Designing a minibinder against acylphosphatase

The surface this binder covers on acylphosphatase, from the Terrabacteria group, includes a glycine-rich loop and a helix bearing arginine, tryptophan and glutamate. Beside them lie the end of a strand and the target's last residues. The binder has 87 residues and meets this patch with its second and fourth helices.

Target sequence: MTGLTRIHAVVTGRVQGVGFRWATLETAERLGLAGWVRNRADGSVELEAQGSPAALDQLRAFLAEGPSWARVDGVAVEERAVREGDAGFTVR

Starting binder: GEEALEAARVFARLFLEAAEAGDRRAAFFYSDMLNAVKLAIRDSGLSEEERRRLWRGFREIVREAIRELKRGVDDPDLREDLELLLN

This is the structural model for those sequences.
């Protein structure tokens, strides 16, 4: 037991072109999360994030609201297997 | 109208300058600004004919940016981000 959880999330709404990926990166870095965030062709923002459950709860709260120009219509979250040695958070 | 394409040209130039400088965060930021222009064209109150014209111009600007990126430091993540704008 490592105390780590990993999630996969897909955020829908008016979430591209509003700084969502940058706000996600900033939040993940502040929380010490590993993972990545990217835009999808269907207009959604997709991410994986790994860290403590407490840090992930804070990330999920952020995703539900988004930055001020975003309109979040939904956040679909699933657990994923922890990736050993994963560090840092990137935009793709 | 025409101001959307001018914004796209500015953001494409800034994207390429950032990529050349190795400033990946800035390059991704300007790619996101290009995405904002794309969405503004799509969501405009303009006629279908006018939106199509702007869309064609927007895609040409992005295609040229992709060609320029490939001639320089061809970062595959930055290239893919621009390629998504063409859809």
């Amino acid at each position: 037991m490592t105390g780590l959880t990993r999630i996969h999330a897909v955020v829908t709404g008016r979430v591209q072109g509003v700084g969502f990926r940058w706000a996600t990166l900033e939040t993940a870095e502040r929380l010490g999360l590993a993972g990545w965030v990217r835009n999808r062709a269907d207009g959604s923002v997709e991410l994986e994030a790994q860290g403590s459950p407490a840090a992930l709860d804070q990330l999920r709260a952020f995703l539900a609201e988004g930055p001020s120009w975003a309109r979040v219509d939904g956040v679909a979250v699933e657990e994923r297997a922890v990736r050993e040695g994963d560090a840092g958070f990137t935009v793709r | 109208g025409e101001e959307a394409l001018e914004a796209a040209r500015v953001f494409a130039r800034l994207f390429l300058e950032a990529a050349e400088a190795g400033d990946r965060r800035a390059a991704f930021f300007y790619s996101d600004m290009l995405n904002a222009v794309k969405l503004a064209i799509r969501d405009s109150g303009l006629s279908e004919e006018e939106r199509r014209r702007l869309w064609r111009g927007f895609r040409e600007i992005v295609r040229e940016a992709i060609r320029e990126l490939k001639r320089g430091v061809d970062d595959p993540d930055l290239r893919e981000d621009l390629e998504l704008l063409l859809n």

All structures, and all calls on whether binding rises, falls or holds, are computed rather than measured. Each step mutates the running best, initially the starting binder, and is compared with it.

Step 1. Binder Phe28, which rests against target Val91 and Arg92, goes to Tyr, and Asn35, hydrogen-bonded to target Gln16, goes to Arg. With these mutations, binding is likely to be poorer. No reliable bound structure emerges. An extra positive charge may be unwelcome on this arginine-rich surface, though the tyrosine could also contribute.

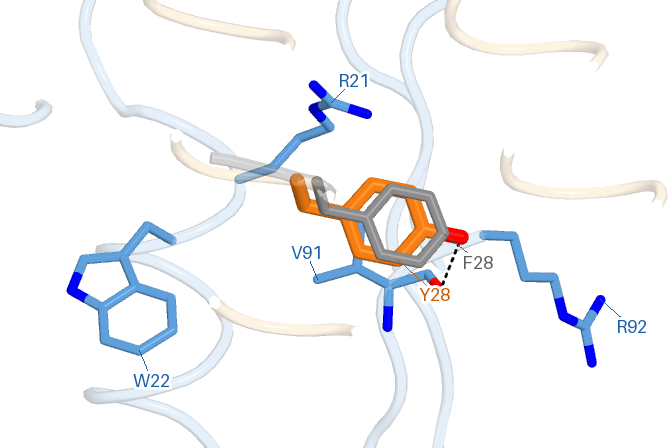
Phe28 to Tyr, with the old side chain gray, the new one orange, and target Arg21, Trp22, Val91 and Arg92 blue. Only one of the repeated predictions is pictured each time, with dashes for its possible hydrogen bonds; only those that persist from model to model count as bonds in the text.

Step 2. The binder takes Arg25 to Ala and Phe29 to Tyr. Arg25 lies against target Trp22 and Leu25 and forms a salt bridge with target Glu29, while Phe29 has no steady contact. The predicted affinity trails far behind that of the running best. The binder's placement becomes uncertain, plausibly because alanine supplies neither arginine's charge nor its reach.

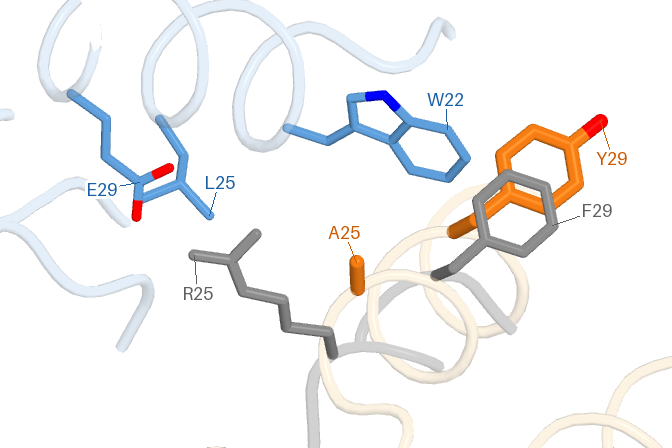
Arg25 to Ala and Phe29 to Tyr, with target Trp22, Leu25 and Glu29.

Step 3. Binder Phe28 to Leu alters the contact with target Val91 and Arg92, and Ala36 to Arg replaces a methyl group touching target Gly17. The computed verdict is an impaired binder. Its contacts cannot be trusted, but arginine may be too large to sit so near the loop.

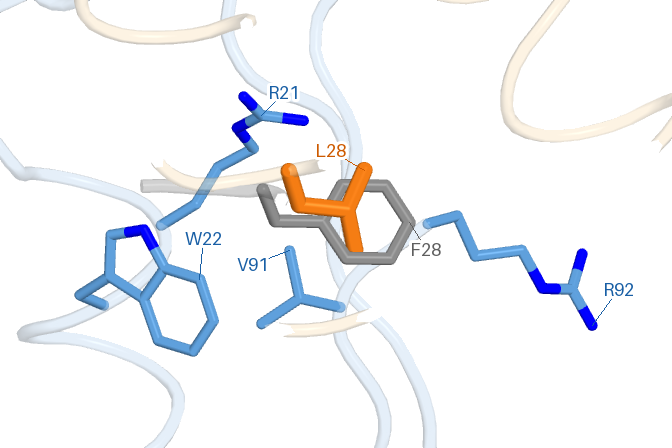
Phe28 to Leu, with target Trp22, Val91 and Arg92.

Step 4. Binder Phe29, without a steady partner, goes to Tyr, and Asp32 goes to Leu. The aspartate hydrogen-bonds to the backbone of target Gly17 and Gly19 and pairs with target Arg21. If both mutations are made, binding is likely to be much poorer. The complex is ill defined, probably because leucine cannot replace those polar interactions.

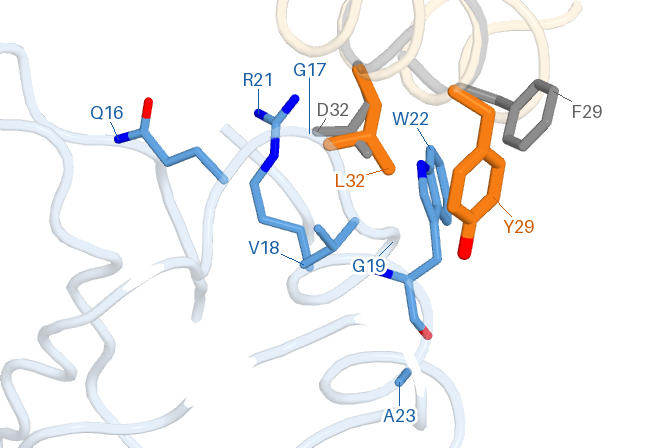
Asp32 to Leu and Phe29 to Tyr, laid onto the earlier pose, with target Gly17, Gly19, Arg21 and Trp22.

Step 5. Asp32 to Glu and Ala36 to Val enlarge two binder residues that touch target Gly17. The affinity expected from this pair falls far short of the running best's. No dependable arrangement is found. Glutamate keeps the charge, so the loss suggests that the loop leaves little room at one or both positions.

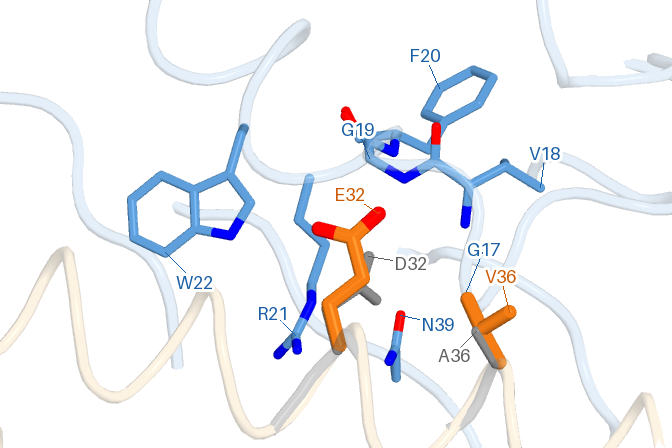
Asp32 to Glu and Ala36 to Val, overlaid on the earlier pose, with target Gly17, Gly19 and Arg21.

Step 6. Binder Phe28, against target Val91 and Arg92, goes to Asp, and Leu84, against target Asn39 and Ala41, goes to Tyr. The prediction for this variant is a severely impaired binder. Its position is unresolved. Aspartate gives up nonpolar surface and tyrosine may fit poorly in leucine's place, so either could be responsible.

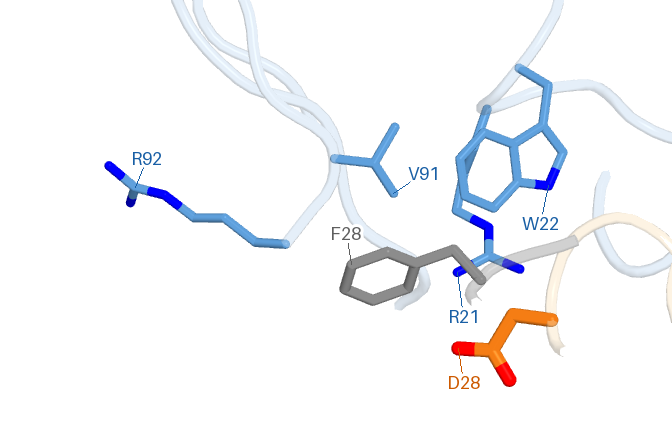
Phe28 to Asp, with target Arg21, Val91 and Arg92.

Step 7. The binder takes Phe29 to Ser, at a site lacking steady contact, and Leu84 to Phe, beside target Asn39 and Ala41. With both in place, binding is likely to be far weaker. There is no trustworthy structure to inspect, but a second setback with a ring at position 84 hints at a shape preference.

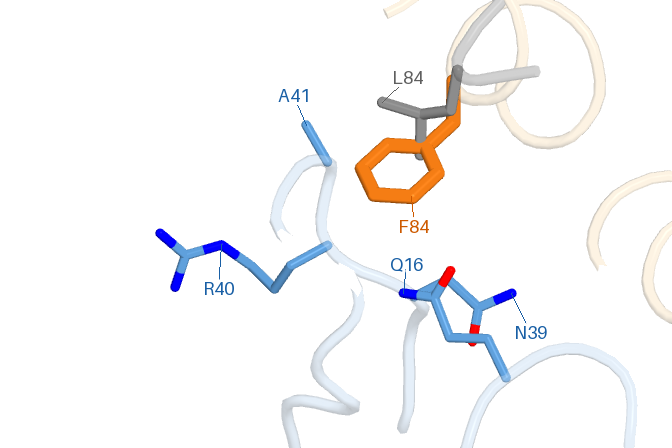
Leu84 to Phe, with target Asn39, Arg40 and Ala41.

Step 8. Binder Phe29, with no regular partner, goes to Val, and Asp32, which holds the target's glycine loop and Arg21, goes to His. The modelled affinity lies far below that of the running best. The binding mode is unclear, though a bulky, mostly neutral histidine seems a poor substitute for a carboxylate.

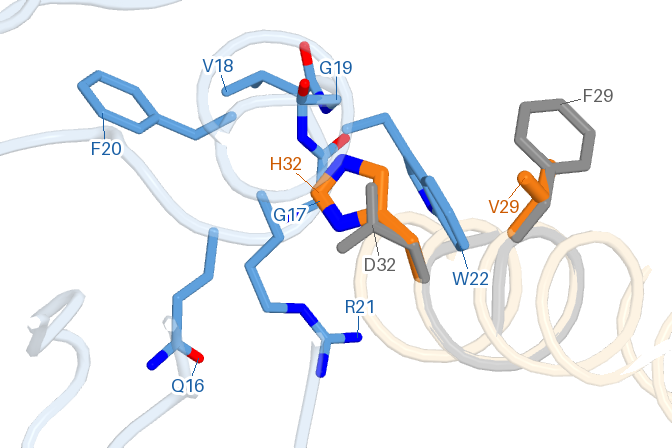
Asp32 to His and Phe29 to Val, placed on the earlier pose, with target Gly17, Gly19, Arg21 and Trp22.

Step 9. Phe28 to Met replaces the binder's ring against target Val91 and Arg92, and Asp32 to Leu replaces its acid at the glycine loop. The computed verdict is a greatly weakened binder. Again no placement is convincing. Every pair that removes Asp32 has fared badly, which implicates it without isolating it.

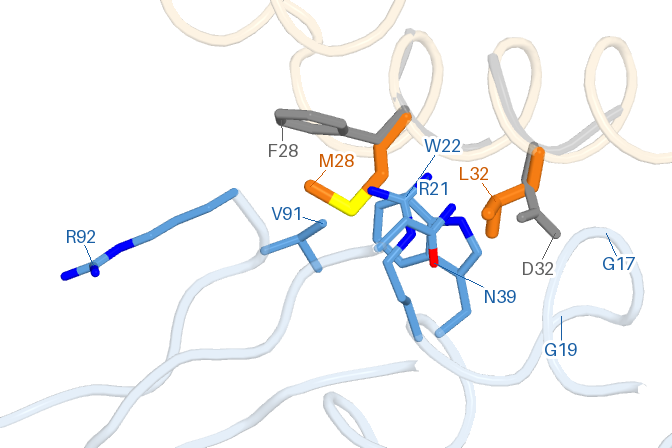
Asp32 to Leu and Phe28 to Met, laid onto the earlier pose, with target Gly17, Arg21, Val91 and Arg92.

Step 10. Binder Leu39, which only grazes target Gln16, goes to Phe, and Asp81, salt-bridged to target Arg21, goes to Glu. If these mutations are made, weaker binding is expected. The new contacts are uncertain. The longer acid may misalign the salt bridge, or the phenylalanine may sit awkwardly by the polar glutamine.

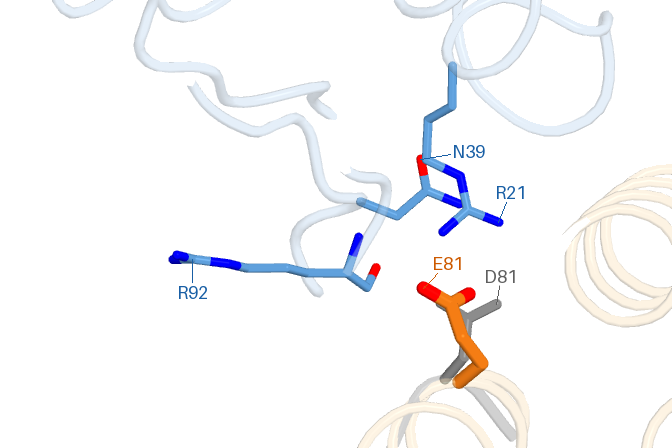
Asp81 to Glu, overlaid on the earlier pose, with target Arg21, Asn39 and Arg92.

Step 11. Phe29 to Val and Glu80 to Arg change two binder residues with no steady target contact. The predicted affinity exceeds that of the running best, and both are carried forward. Val29 meets target Trp22, while Arg80 lies along target Arg38, despite their like charges, and hydrogen-bonds to the backbone of target Asn39. Binder Asp77 now reaches target Arg92 and binder Leu84 reaches target Arg40, although binder Ala36 leaves target Gly17. The added contacts presumably outweigh the repulsion.

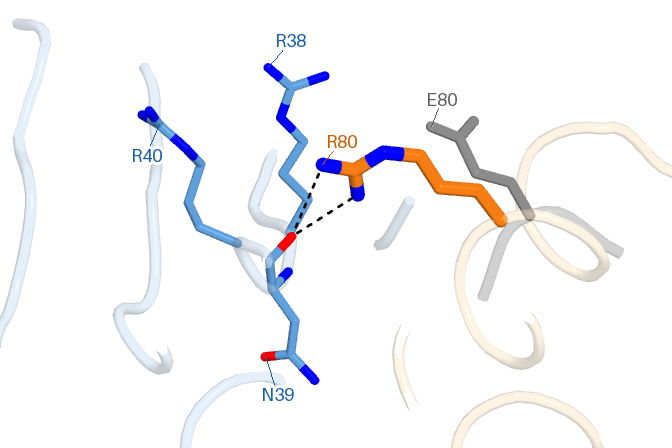
Glu80 to Arg, with target Arg38, Asn39 and Arg40.

Step 12. Binder Ser31, just brushing target Arg21, goes to Arg, and Asn87, lightly touching target Ala41, goes to Asp. This variant's predicted verdict is a badly impaired binder. It cannot be placed reliably. A long, positive side chain at position 31 could crowd and repel target Arg21.

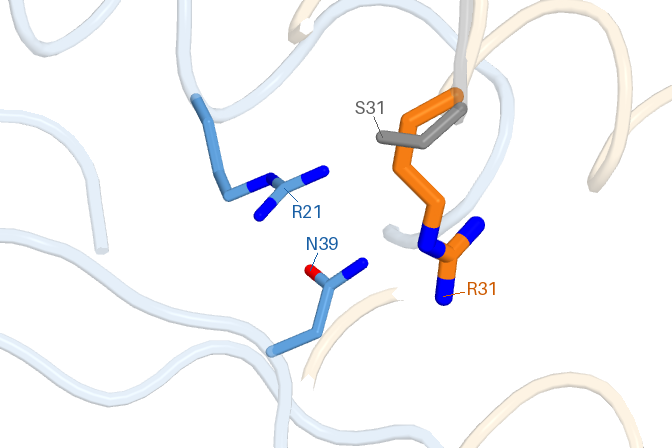
Ser31 to Arg, placed on the earlier pose, with target Arg21 and Asn39.

Step 13. Binder Phe28, now against target Trp22, Val91 and Arg92, goes to Tyr, as does Val29, which also touches that tryptophan. With the two tyrosines, binding is likely to be poorer. Tyr28 keeps only target Val91 and Arg92, and Tyr29 has no steady partner. Their lost contact with the tryptophan is a plausible cause.

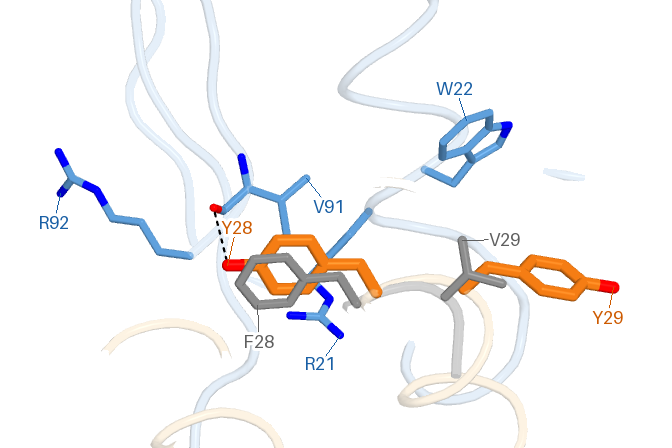
Phe28 to Tyr and Val29 to Tyr, with target Trp22, Val91 and Arg92.

Step 14. Binder Phe28, with those same contacts, goes to Val, and Asn35, which bonds to target Gln16 and touches target Gly17, goes to His. The computed affinity roughly equals that of the running best, which is retained. Val28 touches only target Val91, and His35 rests on target Gln16 and Gly17. Binder Asp32 loses its hold on target Gly17 but forms a salt bridge with target Arg21. Gains and losses may cancel.

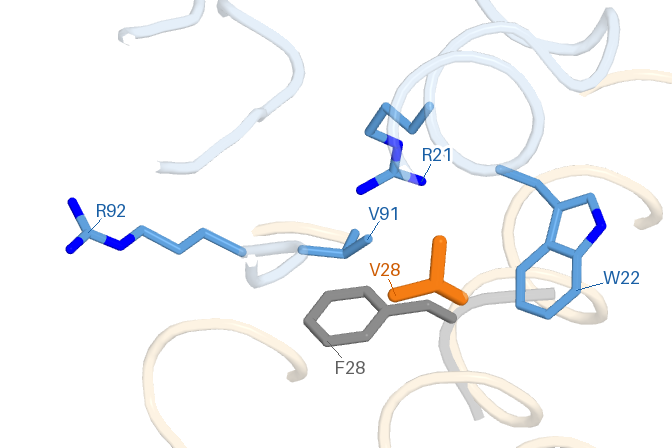
Phe28 to Val, with target Trp22, Val91 and Arg92.

Step 15. Asn35 to Tyr replaces the binder's hydrogen-bond partner for target Gln16, and Leu39 to Tyr replaces a residue that only skims target Gln16 and Gly17. The predicted verdict is a greatly improved binder, and both mutations are kept. The rings both lie against target Gln16, with Tyr39 hydrogen-bonding to it and Tyr35 also reaching target Asn39. Elsewhere, binder Arg24 bonds to the backbone of target Val91, Asp32 pairs with target Arg21, and Ala36 regains target Gly17. The tyrosines probably help by covering more surface while preserving a polar link.

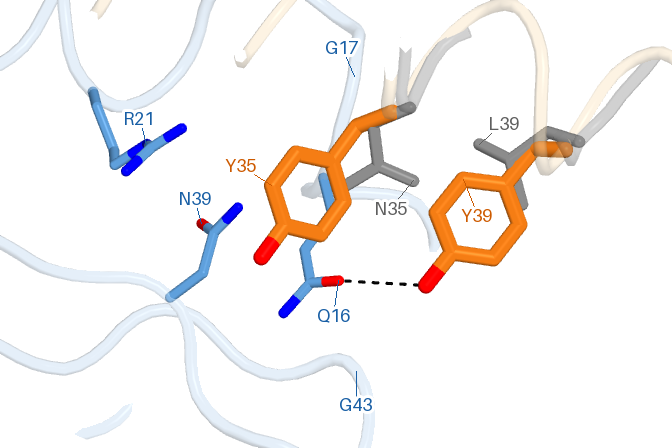
Asn35 to Tyr and Leu39 to Tyr, with target Gln16, Gly17 and Asn39.

Step 16. Binder Val62, in the third helix with no steady target contact, goes to Met, and Leu84, against target Asn39, Arg40 and Ala41, goes to Phe. If both are made, binding is likely to be far poorer. Met62 stays off the interface and Phe84 keeps leucine's partners. Binder Ser31 gains a hydrogen bond to target Arg21, but binder Arg80 loses its packing with target Arg38 and its bond to target Asn39. The ring may displace Arg80, though methionine could also disturb the binder's fold.

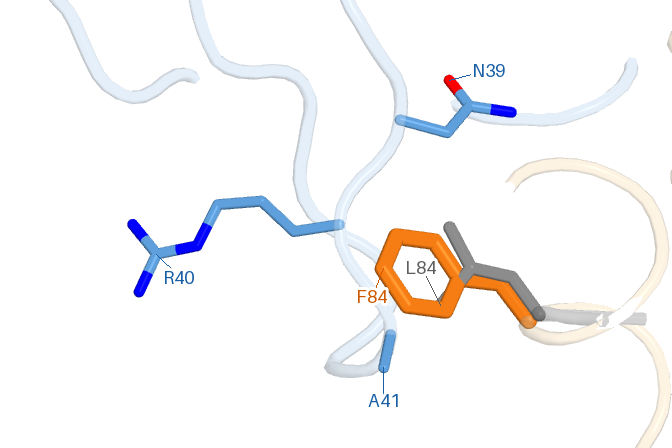
Leu84 to Phe, with target Asn39, Arg40 and Ala41.

The best design overall comes from step 15 and is predicted to bind far better than the start, with a confidently modelled interface. It carries Phe29 to Val, Asn35 to Tyr, Leu39 to Tyr and Glu80 to Arg.

Final binder: GEEALEAARVFARLFLEAAEAGDRRAAFVYSDMLYAVKYAIRDSGLSEEERRRLWRGFREIVREAIRELKRGVDDPDLRRDLELLLN

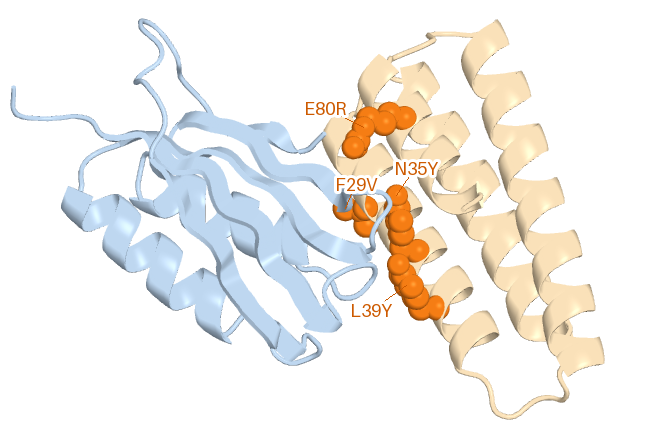
The final complex, with the target pale blue, the binder pale orange, and side chains that differ from the start as orange spheres.

Because the mutations come in pairs, what this target wants at any one position is an inference. On the binder's second helix, the predictions favor a short acid, Asp32, against the target's glycine loop and Arg21, with a small Ala36 nearby. They favor Tyr35 and Tyr39 together around target Gln16, and Arg25 opposite target Glu29. Nonpolar Phe28 and Val29 cover target Trp22, although valine at 28 is tolerated alongside His35. On the fourth helix, they favor Arg80 reaching the backbone of target Asn39, Asp81 pairing with target Arg21, and an aliphatic Leu84.

The predictions argue against replacing binder Asp32, even with glutamate, stripping away Arg25, enlarging Ala36, or putting a ring at position 84. They also disfavor arginine at binder positions 31, 35 and 36, close to the target's glycine loop and Arg21.